A lysine stood on a helix, one turn from an aspartate and beside a patch of hydrophobic side chains. That was our site, on the calponin-homology domain of sperm flagellar protein 1 from Xenopus laevis, and the binder was a nanobody.

Here was the target: EETMQELYTWVDTIPLSRPKRNIARDFSDGVLTAELVKFYFPKLVEMHNYVPANSTTQKLSNWTILNRKVLSKLSFSVPDDVIRKIVQCSPGVVELVLNTLRQKIEEKQ

And here was the starting nanobody: QLQLVESGGGLVQAGGSMRLSCAASRNLFVYEVGWHRQAPGKQRELVAKIRDERTDYADSVKGRFTISRDNTKNTVYLQMNSLKVEDTAVYYCAALDLLIRRTYWGQGTQVTVSS

The predicted pose of the binder on its target:
């Protein structure tokens, strides 16, 4: 099983558009998650679908699109109640999603 | 891989109380956790489940059983009060991974209610 340290090490190996000071906040809008997937599978992700956001409404929209167009093709999805916790920057929640994402990326490679 | 270990079972007198624990190998934020039981000669049945702050109970245990969660200990509890002989069963902890929709099971703990 992965530790949080292994997760942070993995994320640090991927070039992302924003600095990573607080994982829960920085990943809350879904855009960095889309960038992670695009790094591994460029044809799977169209970055124009994901708008960097401070508003709850736009953050929810990004995650909903990500679920439908990207995560579903990696054999998982994030339920609406979990998405809302991510958007609210609840500690520890997005990290679990990113752990699952890492595993699903490895499975697809 | 999520591992679940149940504890707290044993022998108890009718009318008594018992608390079962389900310790998980990782936090359960993205899981729906439930307790199931299987009495001799019967099919396994859902007793209670918890998802975030929402709980649900089988009719046969409402008002007597309480499911709760301590996220700091990665543990889900089943508090069983006013126990009856018909509550005798092996109790299993189950966790549904809400992201990949996979269910993980513990090995079970025996609860025996004597008259």
């Amino acid at each position: 099983e992965e530790t949080m340290q292994e997760l942070y090490t993995w994320v640090d190996t991927i070039p992302l558009s924003r600095p990573k000071r607080n994982i829960a906040r920085d990943f809350s809008d879904g855009v960095l998650t889309a960038e992670l997937v695009k790094f591994y599978f460029p044809k799977l992700v169209e970055m124009h679908n994901y708008v960097p956001a401070n508003s709850t409404t736009q953050k929810l929209s990004n995650w909903t699109i990500l679920n439908r167009k990207v995560l579903s093709k990696l054999s998982f999805s994030v339920p609406d109640d979990v998405i809302r916790k991510i958007v609210q920057c609840s500690p520890g929640v997005v990290e679990l999603v990113l752990n699952t994402l890492r595993q699903k990326i490895e499975e697809k490679q | 891989q999520l591992q679940l270990v149940e504890s707290g079972g044993g022998l108890v007198q009718a009318g008594g109380s018992m608390r079962l624990s389900c310790a998980a190998s990782r936090n359960l934020f993205v899981y729906e956790v439930g307790w199931h039981r299987q009495a001799p000669g019967k099919q396994r049945e859902l007793v209670a489940k918890i998802r975030d702050e929402r709980t649900d109970y089988a009719d046969s245990v409402k008002g007597r059983f309480t499911i709760s969660r301590d996220n700091t200990k990665n543990t889900v509890y089943l508090q069983m009060n006013s126990l009856k002989v018909e509550d005798t069963a092996v109790y299993y902890c189950a966790a549904l991974d809400l992201l990949i929709r996979r269910t993980y099971w513990g090995q079970g703990t025996q609860v025996t209610v004597s008259s």

All structures and binding effects were computed, and none was tested by experiment. Each variant was built on and compared with the best design so far, which I'll call the template.

At the outset, the binder's CDR1 lay against the target's V82, G92, V93 and L96. CDR2 formed salt bridges with target D81 and K85, while CDR3 met the loop from S77 to P79 and a neighboring helix.

Let's begin in CDR1 with V30W, which was predicted to bind more weakly. The valine had rested against target V82 and L96; tryptophan kept both and also reached K85 and V93. Touching more of the target did not help, perhaps because the large ring fitted awkwardly, and valine stayed.

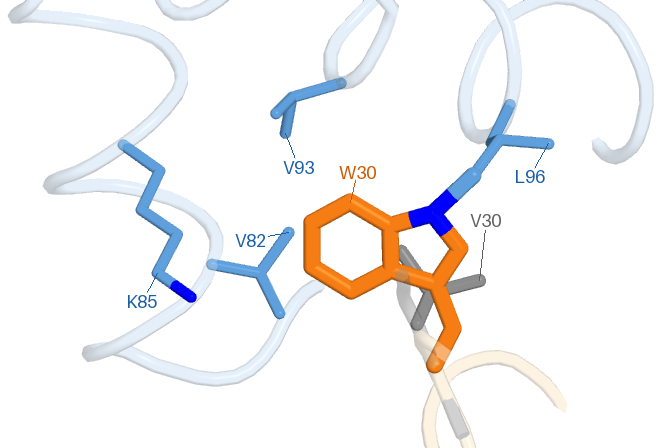
V30W beside target V82, K85, V93 and L96, with the old side chain gray, the new one orange and target residues blue. Throughout, dashed lines are the polar contacts of just the one model drawn; the discussion ignores those that don't recur across predictions.

R26Y was predicted to be neutral. Arginine had only grazed target L96 and N99, and tyrosine merely brushed E1. With neither side chain well engaged, there was probably little to gain or lose, and the template stood.

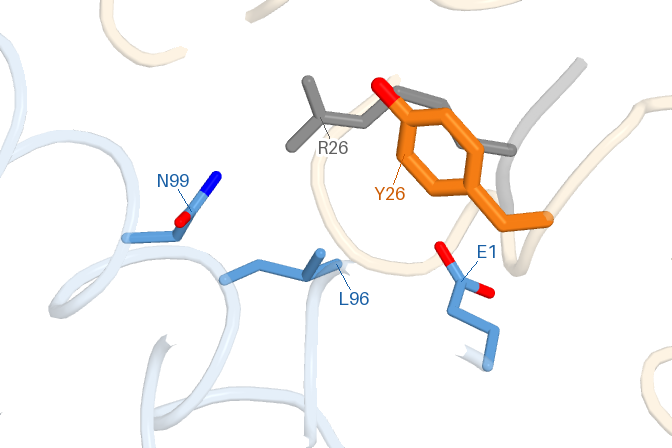
R26Y with target E1, L96 and N99.

In CDR2, D52K was predicted to diminish binding sharply. The aspartate had lain against target K85 and formed a salt bridge with it, whereas the variant could not be placed reliably. The likely reason was that charge reversal turned an attraction into repulsion between lysines. D52 was kept.

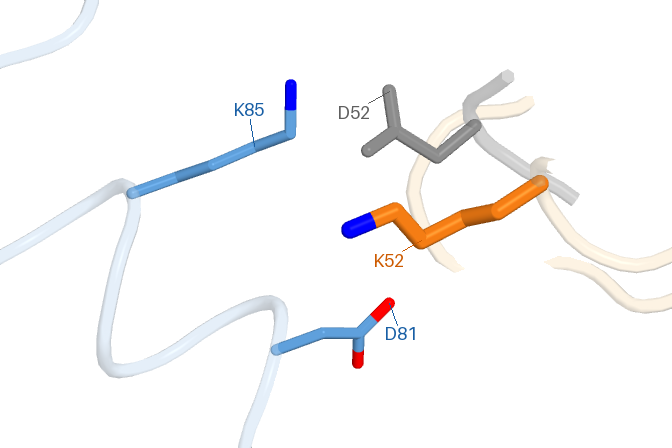
D52K with target D81 and K85.

F29V+R54N was predicted to bind more tightly and became the template. Phenylalanine had covered target G92 and V93, while valine met only V93. At binder position 54, the salt bridge to target D81 disappeared, and asparagine found no lasting partner. These losses did not explain the gain, and this variant alone could not assign the credit.

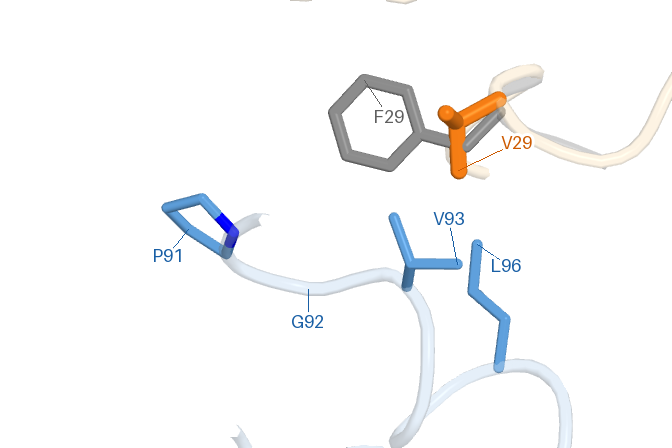
F29V with target P91, G92, V93 and L96.

V30Q+I100L was far inferior by the score and was dropped. V30 had sat against target V82 and L96, and I100 against K104, but now no dependable binding geometry emerged. A polar amide may have suited the hydrophobic patch poorly, though the altered branching at position 100 could also have contributed.

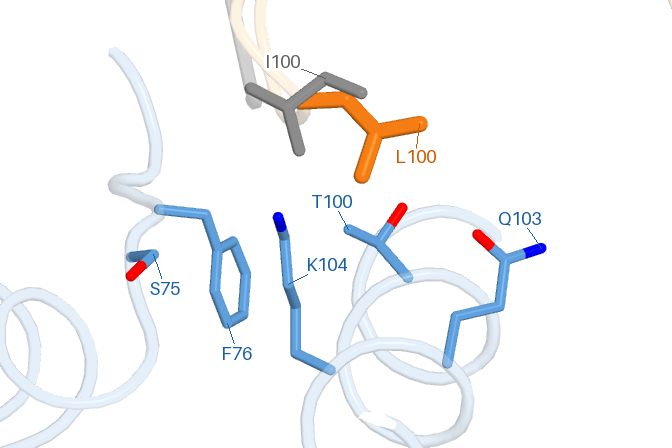
I100L with target F76, T100, Q103 and K104.

Restoring arginine with N54R was predicted to be neutral, so asparagine remained. Neither residue held a steady contact, and the bridge to target D81 did not return. Notice that this variant differed from the start only by F29V, which pointed to that replacement as the source of the earlier gain.

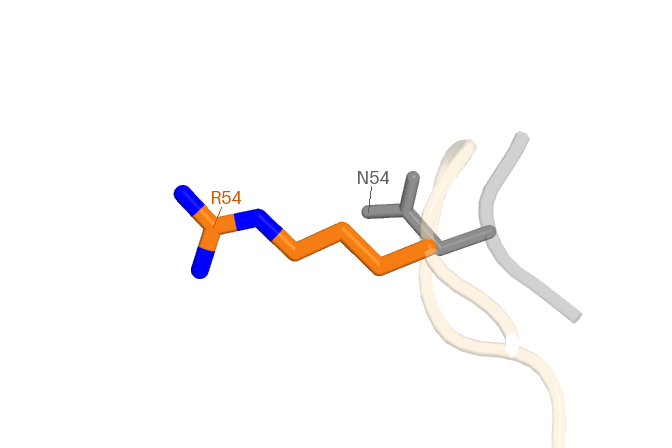
N54R, with no target residue near enough to draw.

R51K+L98Q was predicted to be strongly deleterious. In the template, R51 formed a salt bridge with target D81 and L98 leaned on P79; the variant had no convincing placement. Lysine kept the charge but lacked arginine's reach and broad hydrogen-bonding tip, while glutamine made a hydrophobic side chain polar. Either could have been responsible, and neither was kept.

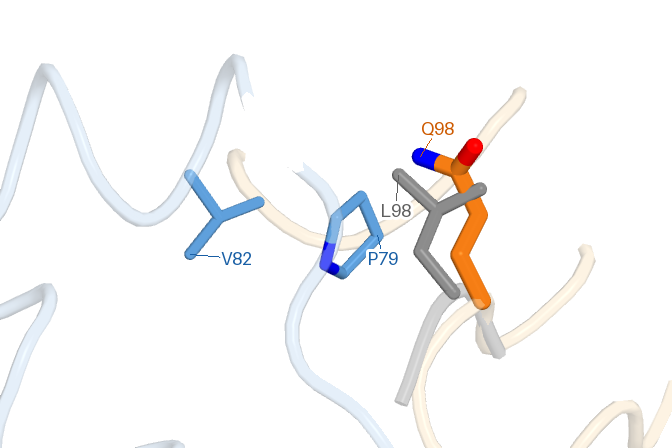
L98Q with target P79 and V82.

Back in CDR1, V29P+V30G was predicted to bind far more weakly and was set aside. The valines had together covered target V82, V93 and L96, and without them the nanobody's position became uncertain. Proline restricts a backbone, while glycine loosens it and offers no side chain, so the loop may have lost both shape and hydrophobic surface.

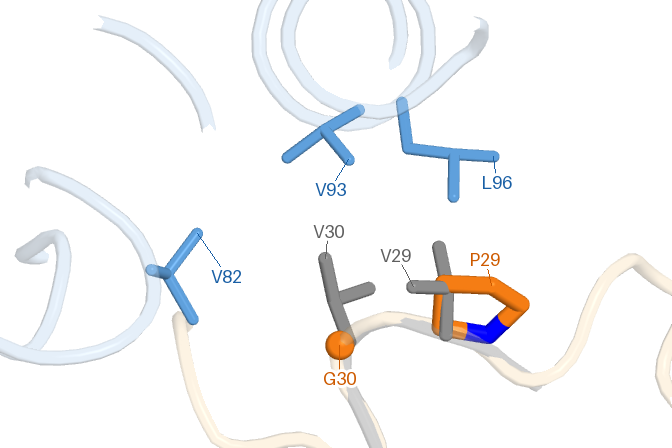
V29P+V30G laid onto the template's pose, with target V82, V93 and L96.

With R51H+L98Y, the score was far inferior to the template's, and both replacements were discarded. The R51 bridge to target D81 and the L98 contact with P79 gave way to an unreliable complex. Histidine, shorter and mostly uncharged, was probably a poor partner for aspartate, and tyrosine may have crowded the proline.

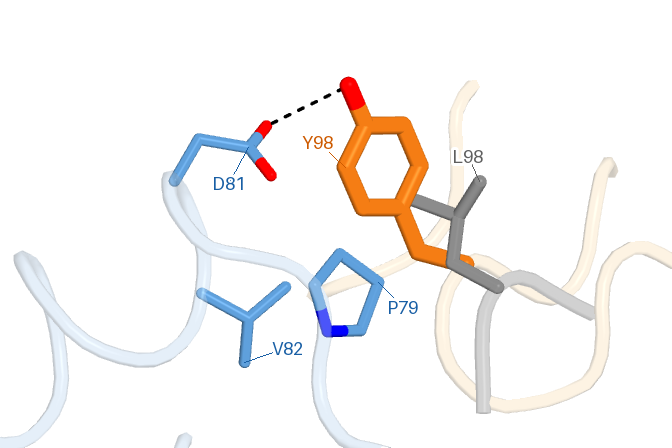
L98Y with target P79, D81 and V82.

N27W+I100D was predicted to diminish binding greatly, leaving the template in place. N27 had just skimmed target L96, I100 had rested on K104, and the variant found no clear docking position. You might expect aspartate to welcome a lysine, but isoleucine may have been using that lysine's hydrocarbon stem. The bulky tryptophan was another possible cause.

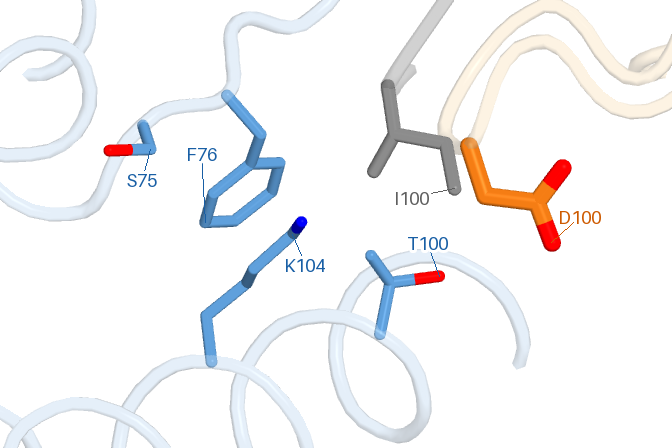
I100D with target F76, T100 and K104.

V33M+R51Y was predicted to be highly deleterious and went no further. V33 had no consistent target contact, R51 had paired with target D81, and the new complex was too uncertain to read. Tyrosine could not supply the positive charge, although methionine might also have disturbed the nanobody's own packing.

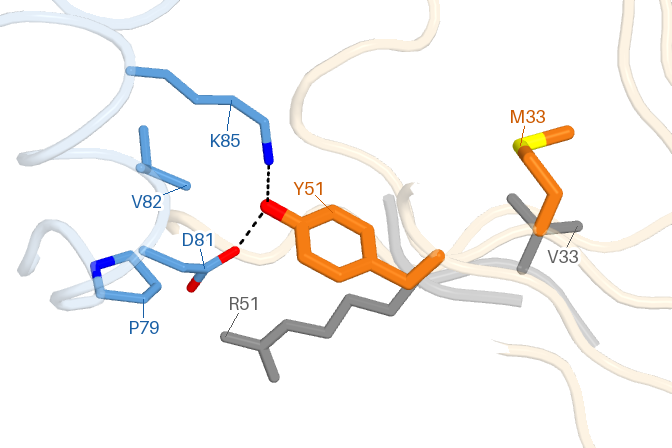
V33M+R51Y with target P79, D81, V82 and K85.

For V30G+R101H, the prediction was weaker binding. Glycine lost valine's contact with target V82 and only brushed L96, and the binder's V29 also slipped off V93. Histidine made a hydrogen bond to target S77, where arginine had held no steady contact. That bond apparently did not repay the lost hydrophobic packing, and the template stayed.

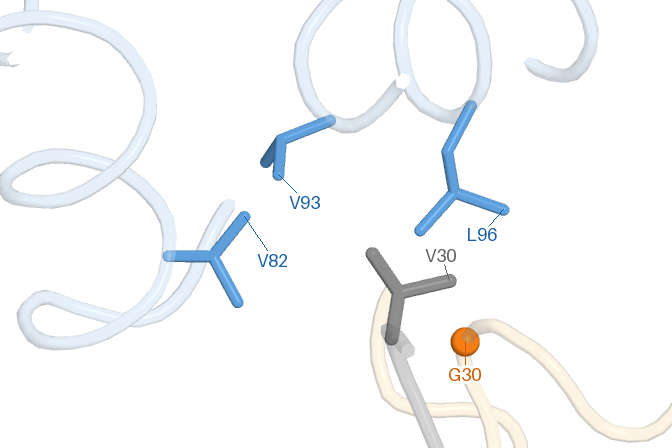
V30G with target V82, V93 and L96.

N27L+V29L was predicted to boost binding, and both replacements were carried forward. Position 27 still made only glancing contact with target L96, but L29 spread from V93 onto G92 and L96. Leucine may have offered more reach than valine without the rigid ring of the original phenylalanine. The contacts suggested position 29, although no variant separated the two effects.

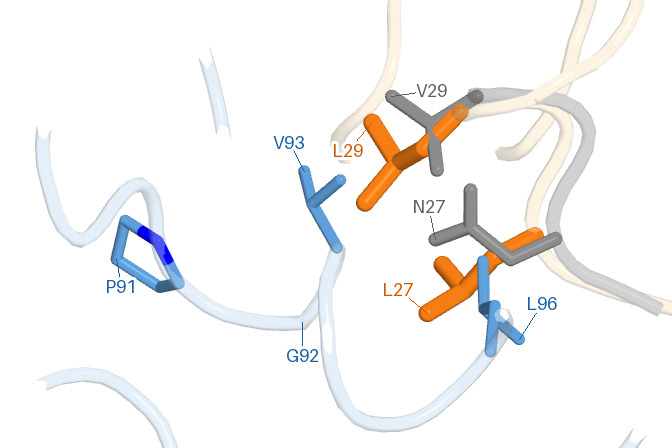
N27L+V29L with target P91, G92, V93 and L96.

L27H+L99V was predicted to bind much more weakly and was not retained. L27 had scarcely met target L96, but L99 had nestled among V78, V97 and T100, its backbone hydrogen-bonded to that of S77. No trustworthy arrangement remained. The shorter, beta-branched valine plausibly failed to fill that space, though histidine could have shared the blame.

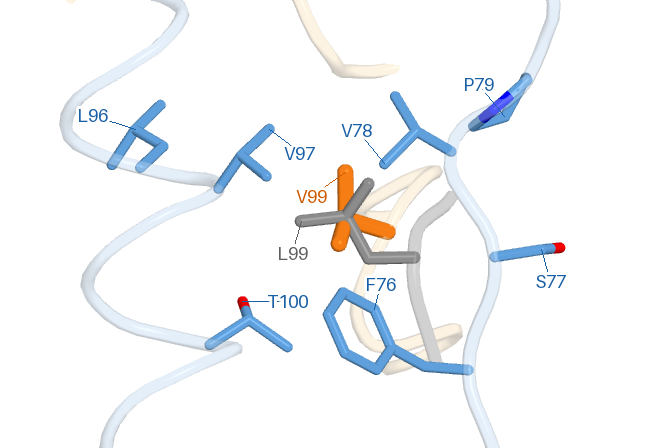
L99V with target S77, V78, V97 and T100.

V30L was predicted to be beneficial and gave us a new template. Leucine met the same target residues as valine, V82 and L96, while binder L29 lost its contact with G92 and binder L98 its contact with P79. The contacts alone did not explain the improvement; perhaps an extra carbon filled the space more snugly, without tryptophan's bulk.

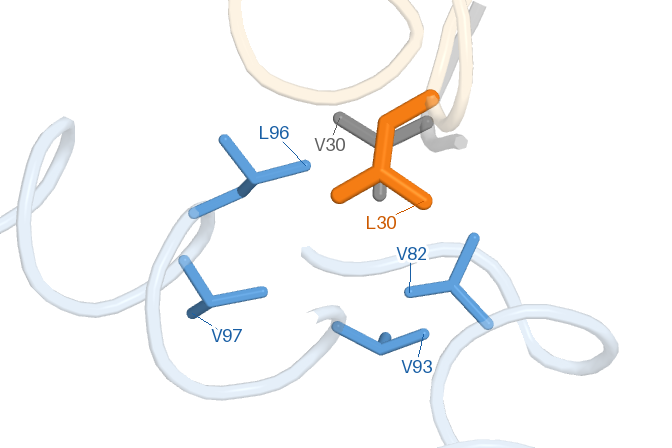
V30L with target V82, V93, L96 and V97.

R26T+L30F proved far inferior by the score and was rejected. Position 26 had no stable contact before or after, while phenylalanine retained target V82 and L96 and added V93. This echoed V30W and suggested that an aromatic ring fitted poorly here, though an indirect effect of threonine could not be excluded.

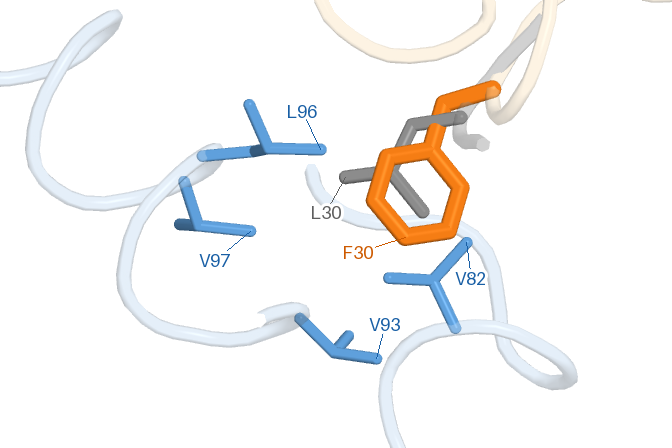
L30F with target V82, V93, L96 and V97.

N54R, made on this newer template, was predicted to be neutral. Neither asparagine nor arginine engaged the target consistently, so the added charge seemed to find no use, and N54 stayed.

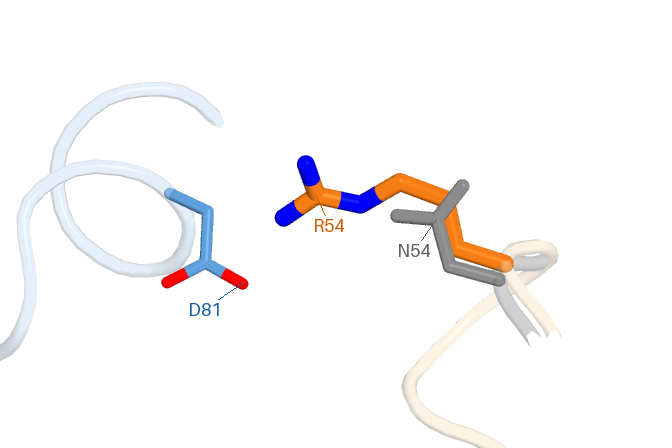
N54R with target D81.

The best design overall therefore carried N27L+F29L+V30L+R54N. It had a confidently modeled interface and was predicted to bind far more tightly than the start.

This was its sequence: QLQLVESGGGLVQAGGSMRLSCAASRLLLLYEVGWHRQAPGKQRELVAKIRDENTDYADSVKGRFTISRDNTKNTVYLQMNSLKVEDTAVYYCAALDLLIRRTYWGQGTQVTVSS

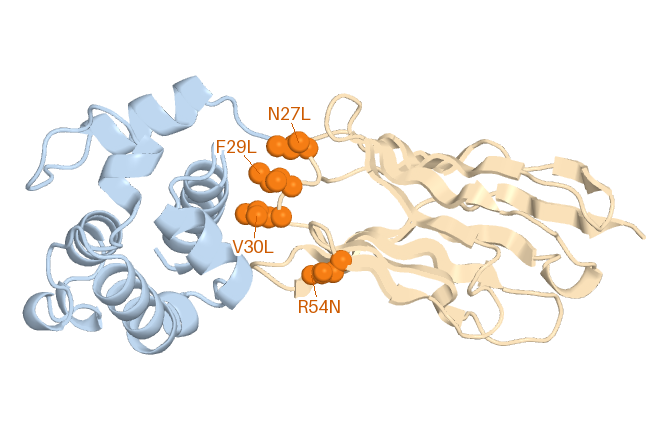
The whole final complex, with the target pale blue, the binder pale orange and side chains differing from the start as orange spheres.

So what did this target want? The predictions favored medium-sized aliphatic side chains in CDR1, with leucine at binder position 29 against target V93 and L96, and leucine at 30 against V82 and L96. In CDR2 they favored complementary charges, R51 for target D81 and D52 for K85. In CDR3 they favored keeping L99 among target V78, V97 and T100, with its backbone bond to S77, and I100 against K104. The case for R51, L99 and I100 rested on contacts and paired replacements, so it was less direct.

Binder positions 26 and 54 were indifferent to the single replacements tried. What the predictions argued against was reversing the charge at 52, putting an aromatic ring at 30 and, less certainly, using glycine or glutamine there or replacing L98. On this hydrophobic patch, a side chain's fit appeared to matter more than how much of the target it touched.